A minibinder against a planthopper Reelin domain-containing protein

A phenylalanine on one of the target's strands, with valines nearby and loops carrying lysine and arginine at the edge, was the landmark of this site. The target was a Reelin domain-containing protein from Delphacidae (the sequence may be a single domain of it), and the binder was a helical minibinder of 63 residues. All structures and binding effects described here were computed, and none was observed in an experiment.

Target sequence: MAVKFVLFGSLLCLSIVQRVHSFATGAPTGACQDLVPQHGVDGQKSASPYVIQPALTKIKPGGKTEIVIFAPKRQSFKGFIVQARVGEIPYGTFEPSSQYSLLDCSNGKRNTATHKNADEKQNVTLVWTAPAKLRESVKFTATVAKNGGEFWIAQKSVPVQIQ

Starting binder sequence: GEPEDEGDEEEELSWEEMQERIQRILRAASRGNRAEARRMLEEFDERAAPIIKRLLRAQERAQ

In silico complex, binder last:
């Protein structure tokens, strides 16, 4: 009598955890266009406590820059998704790293970086390579999530001029 | 009470304002004005300052 209901409860908990954790291992490709990690939950309206900062603001086509996403005070973050955009179109490629995962968005390859796990992070350093033929300014555009219910959507860096 | 800067006006800085301040530091350093960059870096607390120093080092490596 009592044994059966215990097993049932355990299975339900695993199922619920699986759905919540779909965000835990990185943003889905459904977030490619709007950078919204979980639809049905509004992004925060307050000023973002997080910064996305390129190390260089002028690079040549095919050139690289490091970018850091960080929480300057005691506020960590669990998740992020970032692209280098001209308007709404992502460009260039992020270098592979053990610190984040890559997505192929909008028919590009490795042009979107996202968290690999839901661990608390103080910062993430990424390396981005500009396309060989692009001569536009890009802005690194990132959604950073303190958790699944608290995120700041599509915040933009200073422009990086590719020339 | 805490002698730390919790609840400081700096917590109200927008993403754009933070990035612009950091960019000023990086530009000053790239132009060789290290004293100005260091002076501006003092406006950041002990958690943000190491990150900005990392950005400065990355900038130097790229040049």
């Amino acid at each position: 009598m009592a044994v059966k209901f215990v097993l049932f409860g355990s299975l339900l908990c695993l199922s619920i955890v699986q759905r919540v954790h779909s965000f835990a291992t990185g943003a889905p490709t459904g977030a490619c266009q709007d950078l919204v990690p979980q639809h049905g939950v509004d992004g925060q309206k307050s000023a973002s406590p997080y910064v996305i900062q390129p190390a260089l603001t002028k690079i040549k086509p095919g050139g690289k820059t490091e970018i850091v996403i960080f929480a300057p005070k005691r506020q960590s973050f669990k998740g992020f998704i970032v692209q280098a955009r001209v308007g709404e179109i992502p460009y260039g490629t992020f270098e592979p790293s053990s610190q984040y995962s890559l997505l192929d968005c909008s028919n590009g390859k490795r042009n979107t970086a996202t968290h690999k796990n839901a661990d608390e992070k103080q910062n993430v350093t990424l390396v981005w390579t500009a396309p060989a033929k692009l001569r536009e300014s890009v802005k690194f555009t990132a959604t950073v999530a303190k958790n699944g219910g608290e995120f700041w959507i599509a915040q933009k860096s200073v422009p990086v001029q590719i020339q | 009470g805490e002698p730390e800067d919790e609840g400081d006006e700096e917590e109200e800085l927008s993403w754009e304002e933070m990035q612009e301040r950091i960019q000023r530091i990086l530009r000053a350093a790239s132009r060789g004005n290290r004293a100005e960059a260091r002076r501006m870096l003092e406006e950041f607390d002990e958690r943000a300052a190491p990150i900005i120093k990392r950005l400065l080092r990355a900038q130097e490596r790229a040049q």

In the starting model, the target's F70 lay against I22 from the binder's first helix and I51 from its third. The third helix continued across the target's V68 and A55 toward L56, with binder R61 forming a salt bridge to target E66. A script chose the swaps, and each mutant was built on and compared with the best design so far, called the incumbent.

The first mutant carried M18→Y, in the first helix, where the methionine rested on the target's P49, V51 and P72. Predicted binding was unchanged, so the starting design remained the incumbent. The tyrosine kept target P72 and reached K73, but left P49 and V51, and binder R47 no longer sat close to the like-charged target R74. The gains and losses may have cancelled.

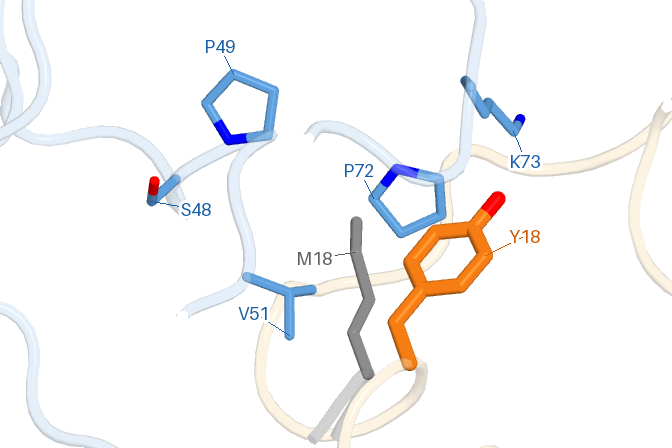
M18→Y near target P49, V51, P72 and K73, with the old side chain in gray, the new one in orange and target residues in blue. These views use one predicted model apiece and draw its polar contacts as dashes; some don't hold up in repeat predictions, and the text doesn't count them.

K53→R changed a third-helix lysine that had no lasting contact with the target. The mutant ranked about level with the incumbent and was dropped. The arginine found no partner either, so one positive side chain had simply replaced another away from the interface.

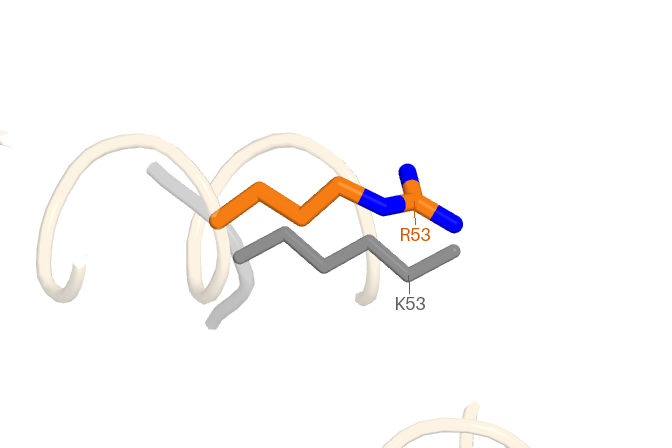
K53→R, with no target residue near enough to draw.

Near the end of the third helix, A62→G removed a methyl group that lay against the target's L56. The modelled interaction stayed about as strong, and the alanine was retained. Glycine only grazed L56, which suggested that this peripheral contact contributed little.

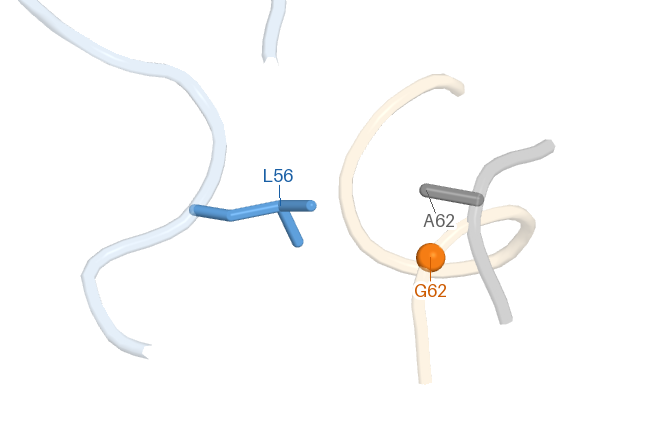
A62→G beside target L56.

L55→D put an acid in place of a third-helix leucine that nestled among the target's Q53, A55 and V68. This mutant ranked worse and was discarded. It could not be placed reliably on the target, so its contacts were unknown. A likely reason was that aspartate gave up the leucine's nonpolar surface and brought a charge to a patch with nothing to neutralize it.

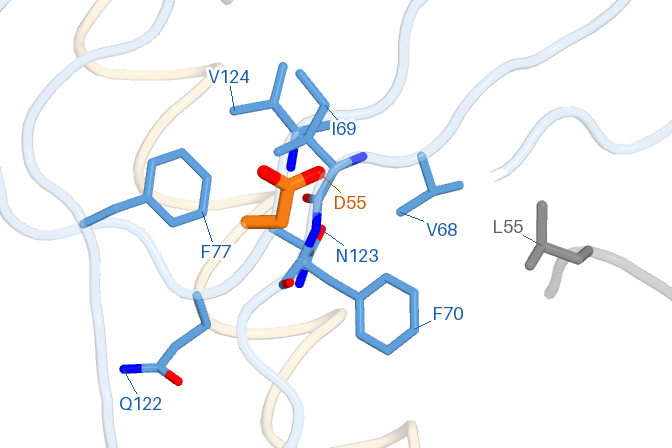
L55→D laid onto the earlier design's pose, with target V68, I69, F70 and N123 among the residues drawn.

D45→F replaced a binder loop aspartate that just brushed the target's P72. Predicted binding was weaker, and the incumbent stood. The model gave no dependable arrangement for the complex. So slight an original contact did not explain the loss, though a large ring may have suited the loop poorly, or an acid may have been useful near the target's basic K73 and R74.

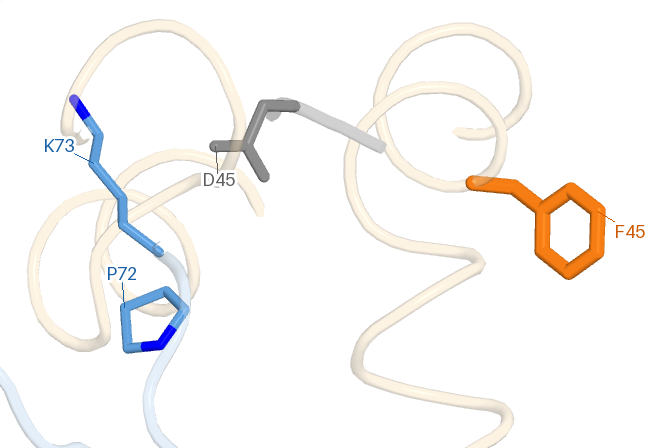
D45→F laid onto the earlier design's pose, beside target P72 and K73.

E4→V fell in the acidic loop at the binder's N-terminus, on a glutamate with no consistent target contact. It made no real difference to predicted binding and was not kept. The valine was equally detached from the target, so neither its nonpolar surface nor the lost charge seemed to matter.

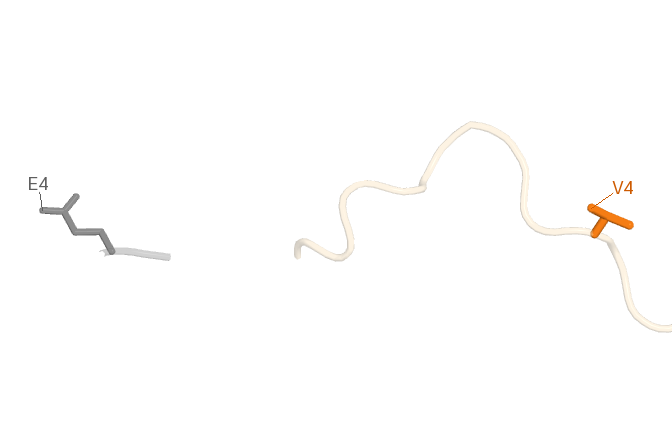
E4→V, with the old binder laid onto the new pose and no target residue within drawing range.

E4→Q/E11→M neutralized two glutamates in that loop, of which E4 was free of the target and E11 lightly touched target K73. The pair scored about the same as the incumbent, which stayed. Q4 remained out of contact, while M11 made a backbone hydrogen bond to target K73. Such a bond does not call for a particular side chain, and it brought no evident benefit here.

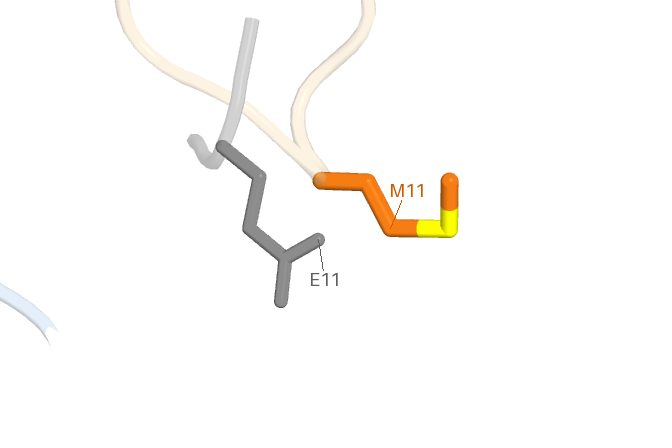
E11→M, with the old binder laid onto the new pose and no target residue close enough to show.

L55→F offered an aromatic ring in place of the leucine lying on target Q53, A55 and V68. The modelled interaction got weaker, and the leucine was kept. No trustworthy binding geometry emerged for the mutant. Since phenylalanine is also nonpolar, the result suggested that size and shape counted here, with a broad, rigid ring fitting less well than a branched aliphatic chain.

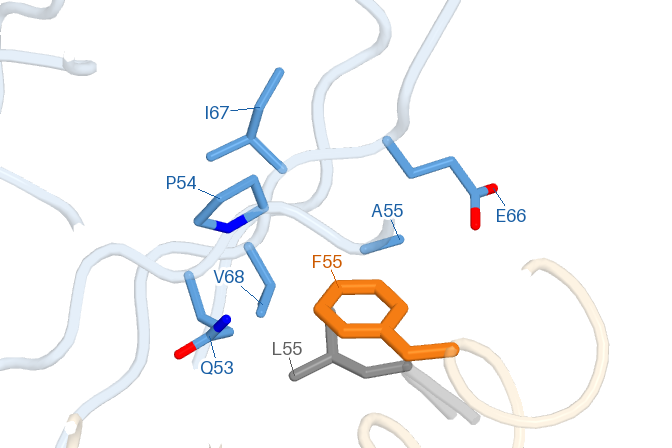
L55→F among target Q53, P54, A55, E66 and V68.

L13→V shortened a loop residue just ahead of the first helix, one that had no stable contact with the target. The mutant ranked better and became the incumbent. The valine itself only skimmed target K73, but elsewhere binder D45 gained a salt bridge with target R74. The benefit was probably indirect, perhaps a small shift that let the opposite charges meet.

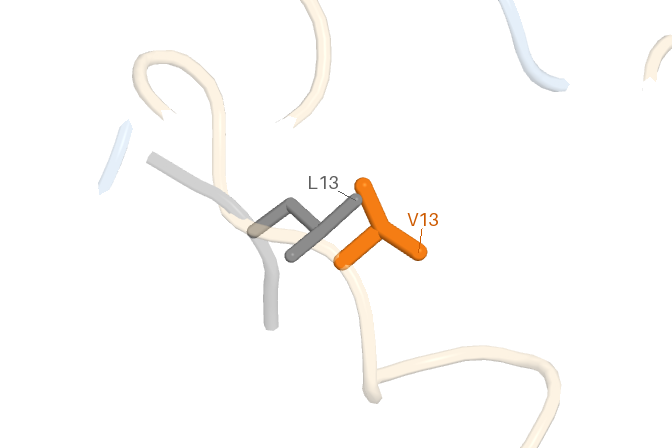
L13→V, with no target residue close enough to be drawn.

L55→D was then made on the V13 background, where the leucine still sat against target Q53, A55 and V68. Predicted binding was greatly reduced, and the swap was rejected. As before, the mutant's position on the target was uncertain. The repeat supported the inference that this largely nonpolar patch accommodated a short, charged side chain badly.

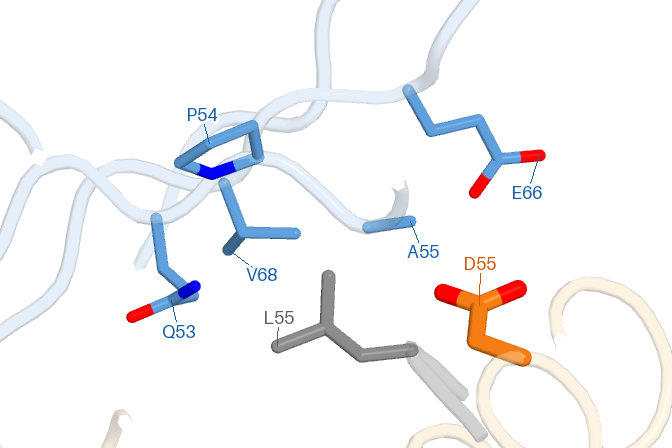
L55→D laid onto the earlier design's pose, near target Q53, A55, E66 and V68.

E10→T altered an N-terminal loop glutamate that had a backbone hydrogen bond with target K73. The ranking hardly moved, and E10 stayed. The threonine held no regular contact with the target, so that bond appeared dispensable, as might be expected in a mobile loop.

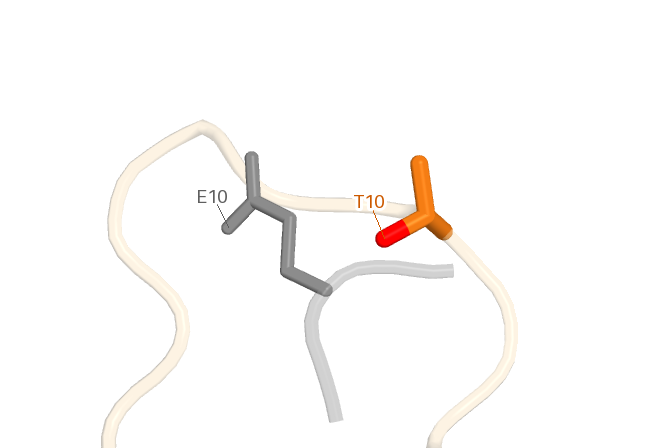
E10→T, with the old binder laid onto the new pose and no target residue near enough to appear.

L55→F was also made on the V13 background, replacing the leucine that covered target Q53, A55 and V68. It scored below the incumbent and was set aside. The complex again could not be modelled with confidence, leaving a poor fit of the ring as a plausible but unconfirmed cause.

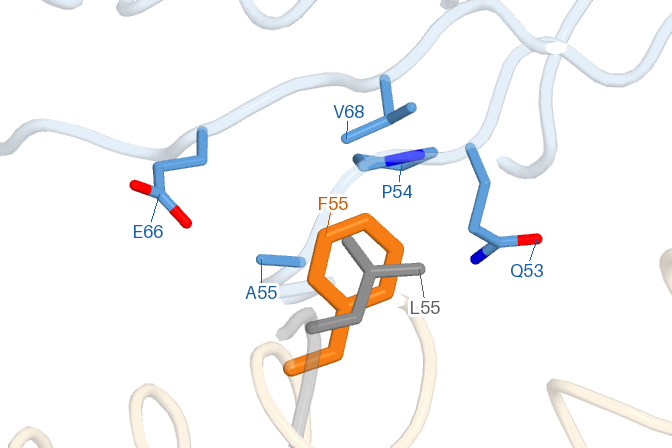
L55→F on the V13 background, beside target Q53, P54, A55, E66 and V68.

A48→G took the methyl group from a third-helix alanine in glancing contact with the target's F70 and P72. Predicted binding was reduced, so the alanine remained. Glycine had no persistent target contact, and the salt bridge from binder D45 to target R74 disappeared. Glycine's flexibility may have loosened the start of the helix and the preceding loop, which could explain why it cost more here than at the binder's far end.

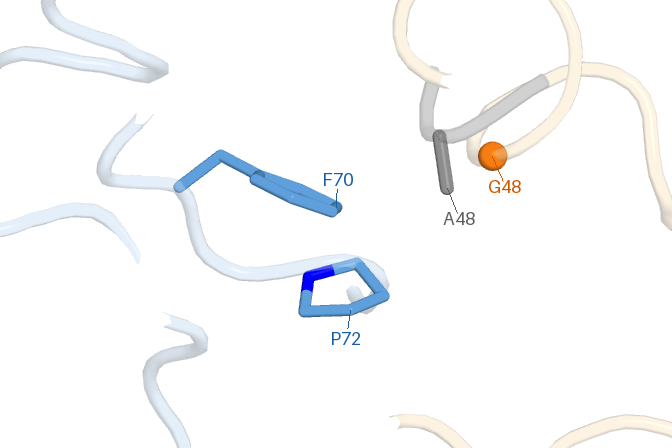
A48→G next to target F70 and P72.

R47→Q/R54→Q removed two positive charges from the binder. R47, in the loop before the third helix, lay against target R74 despite their like charges, and also touched and hydrogen-bonded to target Q122. R54, in that helix, hydrogen-bonded to target T125. The modelled interaction got stronger, and this mutant took over as the incumbent. Q47 still lay against R74, now without the repulsion, though it lost Q122, and Q54 preserved the bond to T125. Relief of the charge conflict was a likely reason, but neither swap was tested alone and neither could take the credit.

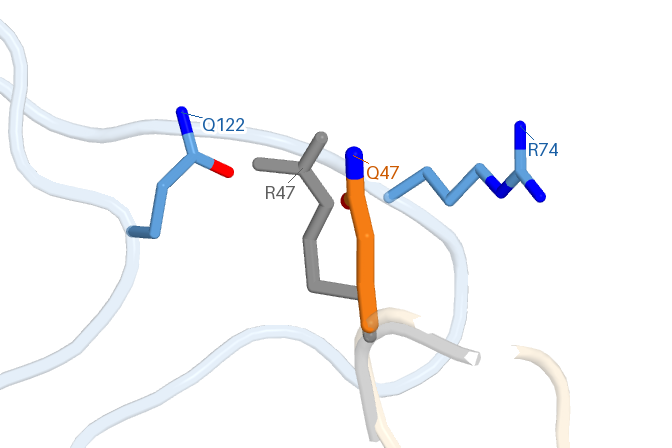
R47→Q with target R74 and Q122.

E16→I/I51→Q paired a change to a first-helix glutamate that grazed target A47 with a change to the third-helix isoleucine seated on target V68, F70 and N123. Predicted binding was essentially unchanged, and neither swap was carried forward. I16 made no sustained contact, Q51 touched the same target residues as the isoleucine had, and binder Q47 gained a hydrogen bond to target Q122. Glutamine's methylene groups may have supplied enough packing, although opposing effects of the two swaps could not be excluded.

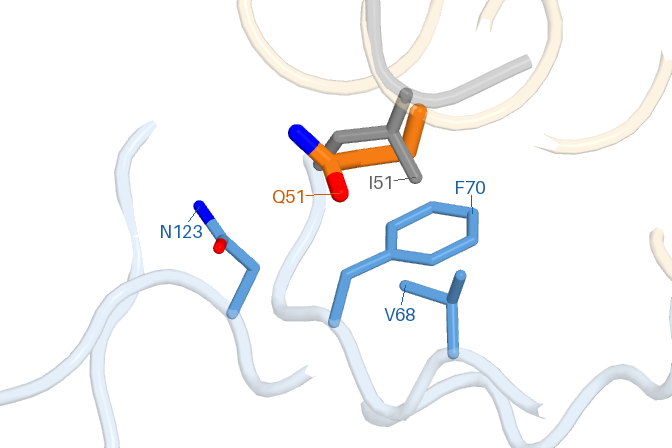
I51→Q against target V68, F70 and N123.

W15→A cut back a large first-helix side chain, which in the incumbent leaned on the target's S48 and K73. The mutant ranked far better and became the new incumbent. The alanine sat against target V51, and binder M18 gained contact with V51 too. The tryptophan had probably been holding the helix away from the strand, and a small side chain let it settle closer.

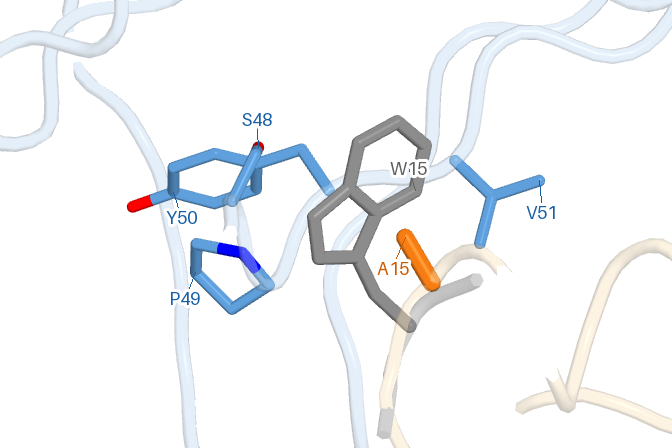
W15→A near target S48, P49, Y50 and V51, with the old binder laid onto the new pose.

M18→I exchanged the methionine, now resting on target V51 and F70, for a branched side chain. Predicted binding was weaker, and the methionine was retained. The isoleucine touched target P72 instead, while binder D45 lost contact with target K73 and binder Q47 gained one with target R74. Tyrosine had earlier left V51 at no apparent cost, so methionine's flexible reach may have mattered only once the helix had resettled, or branching near the backbone may have been the difficulty.

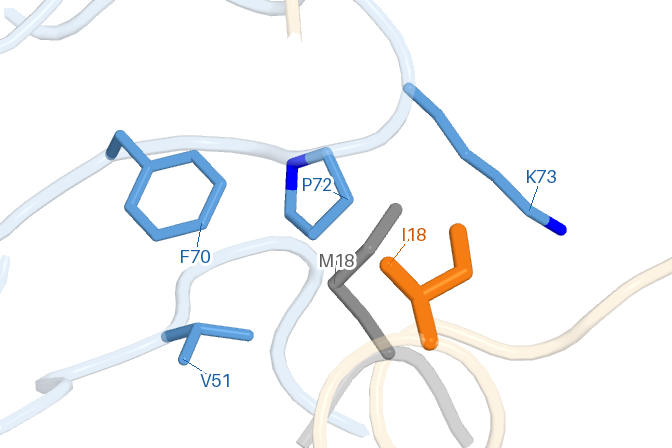
M18→I among target V51, F70, P72 and K73.

The best design overall carried L13→V/W15→A/R47→Q/R54→Q. It ranked far better than the starting binder, and its interface was predicted with confidence.

Final binder sequence: GEPEDEGDEEEEVSAEEMQERIQRILRAASRGNRAEARRMLEEFDEQAAPIIKQLLRAQERAQ

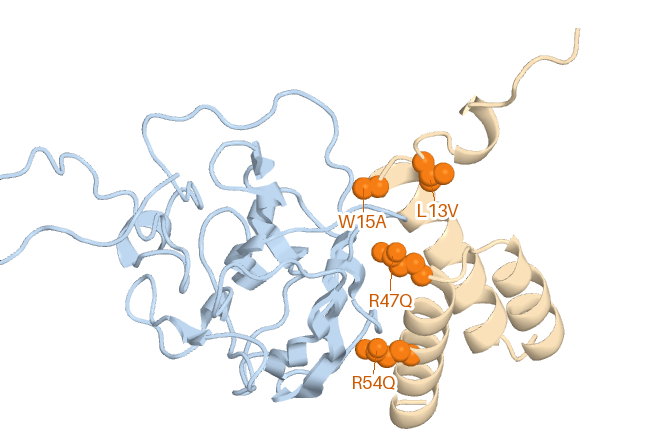
The whole final complex, with the target in pale blue, the binder in pale orange and side chains that differ from the start as orange spheres.

The predictions favored a closely fitted, largely aliphatic binder face over the target's strands. Binder L55 covered target Q53, A55 and V68, and was preferred to both an acid and an aromatic ring. In the first helix, the favored arrangement was a small residue at 15 against target V51, with a flexible methionine at 18 spanning V51 and F70. Binder I22 and I51 also covered target F70, although 22 was never varied and 51 accepted glutamine in a double mutant. Alanine was preferred to glycine at binder position 48, and valine to leucine at 13.

Around that core, the predictions favored neutral or acidic binder residues facing the target's K73 and R74. In the final model, binder D45 and Q47 lay against K73 and binder E10 formed a salt bridge with R74, though E10 had been replaceable earlier. Binder Q54 hydrogen-bonded to target E66 and T125, and the untested R61 kept its salt bridge to E66. Binder positions 4, 53 and 62 were indifferent to the swaps tried. The choices to avoid, on these predictions, were aspartate or phenylalanine at binder position 55, tryptophan at 15, isoleucine at 18, phenylalanine at 45, glycine at 48 and, less certainly, a positive charge beside the target's R74.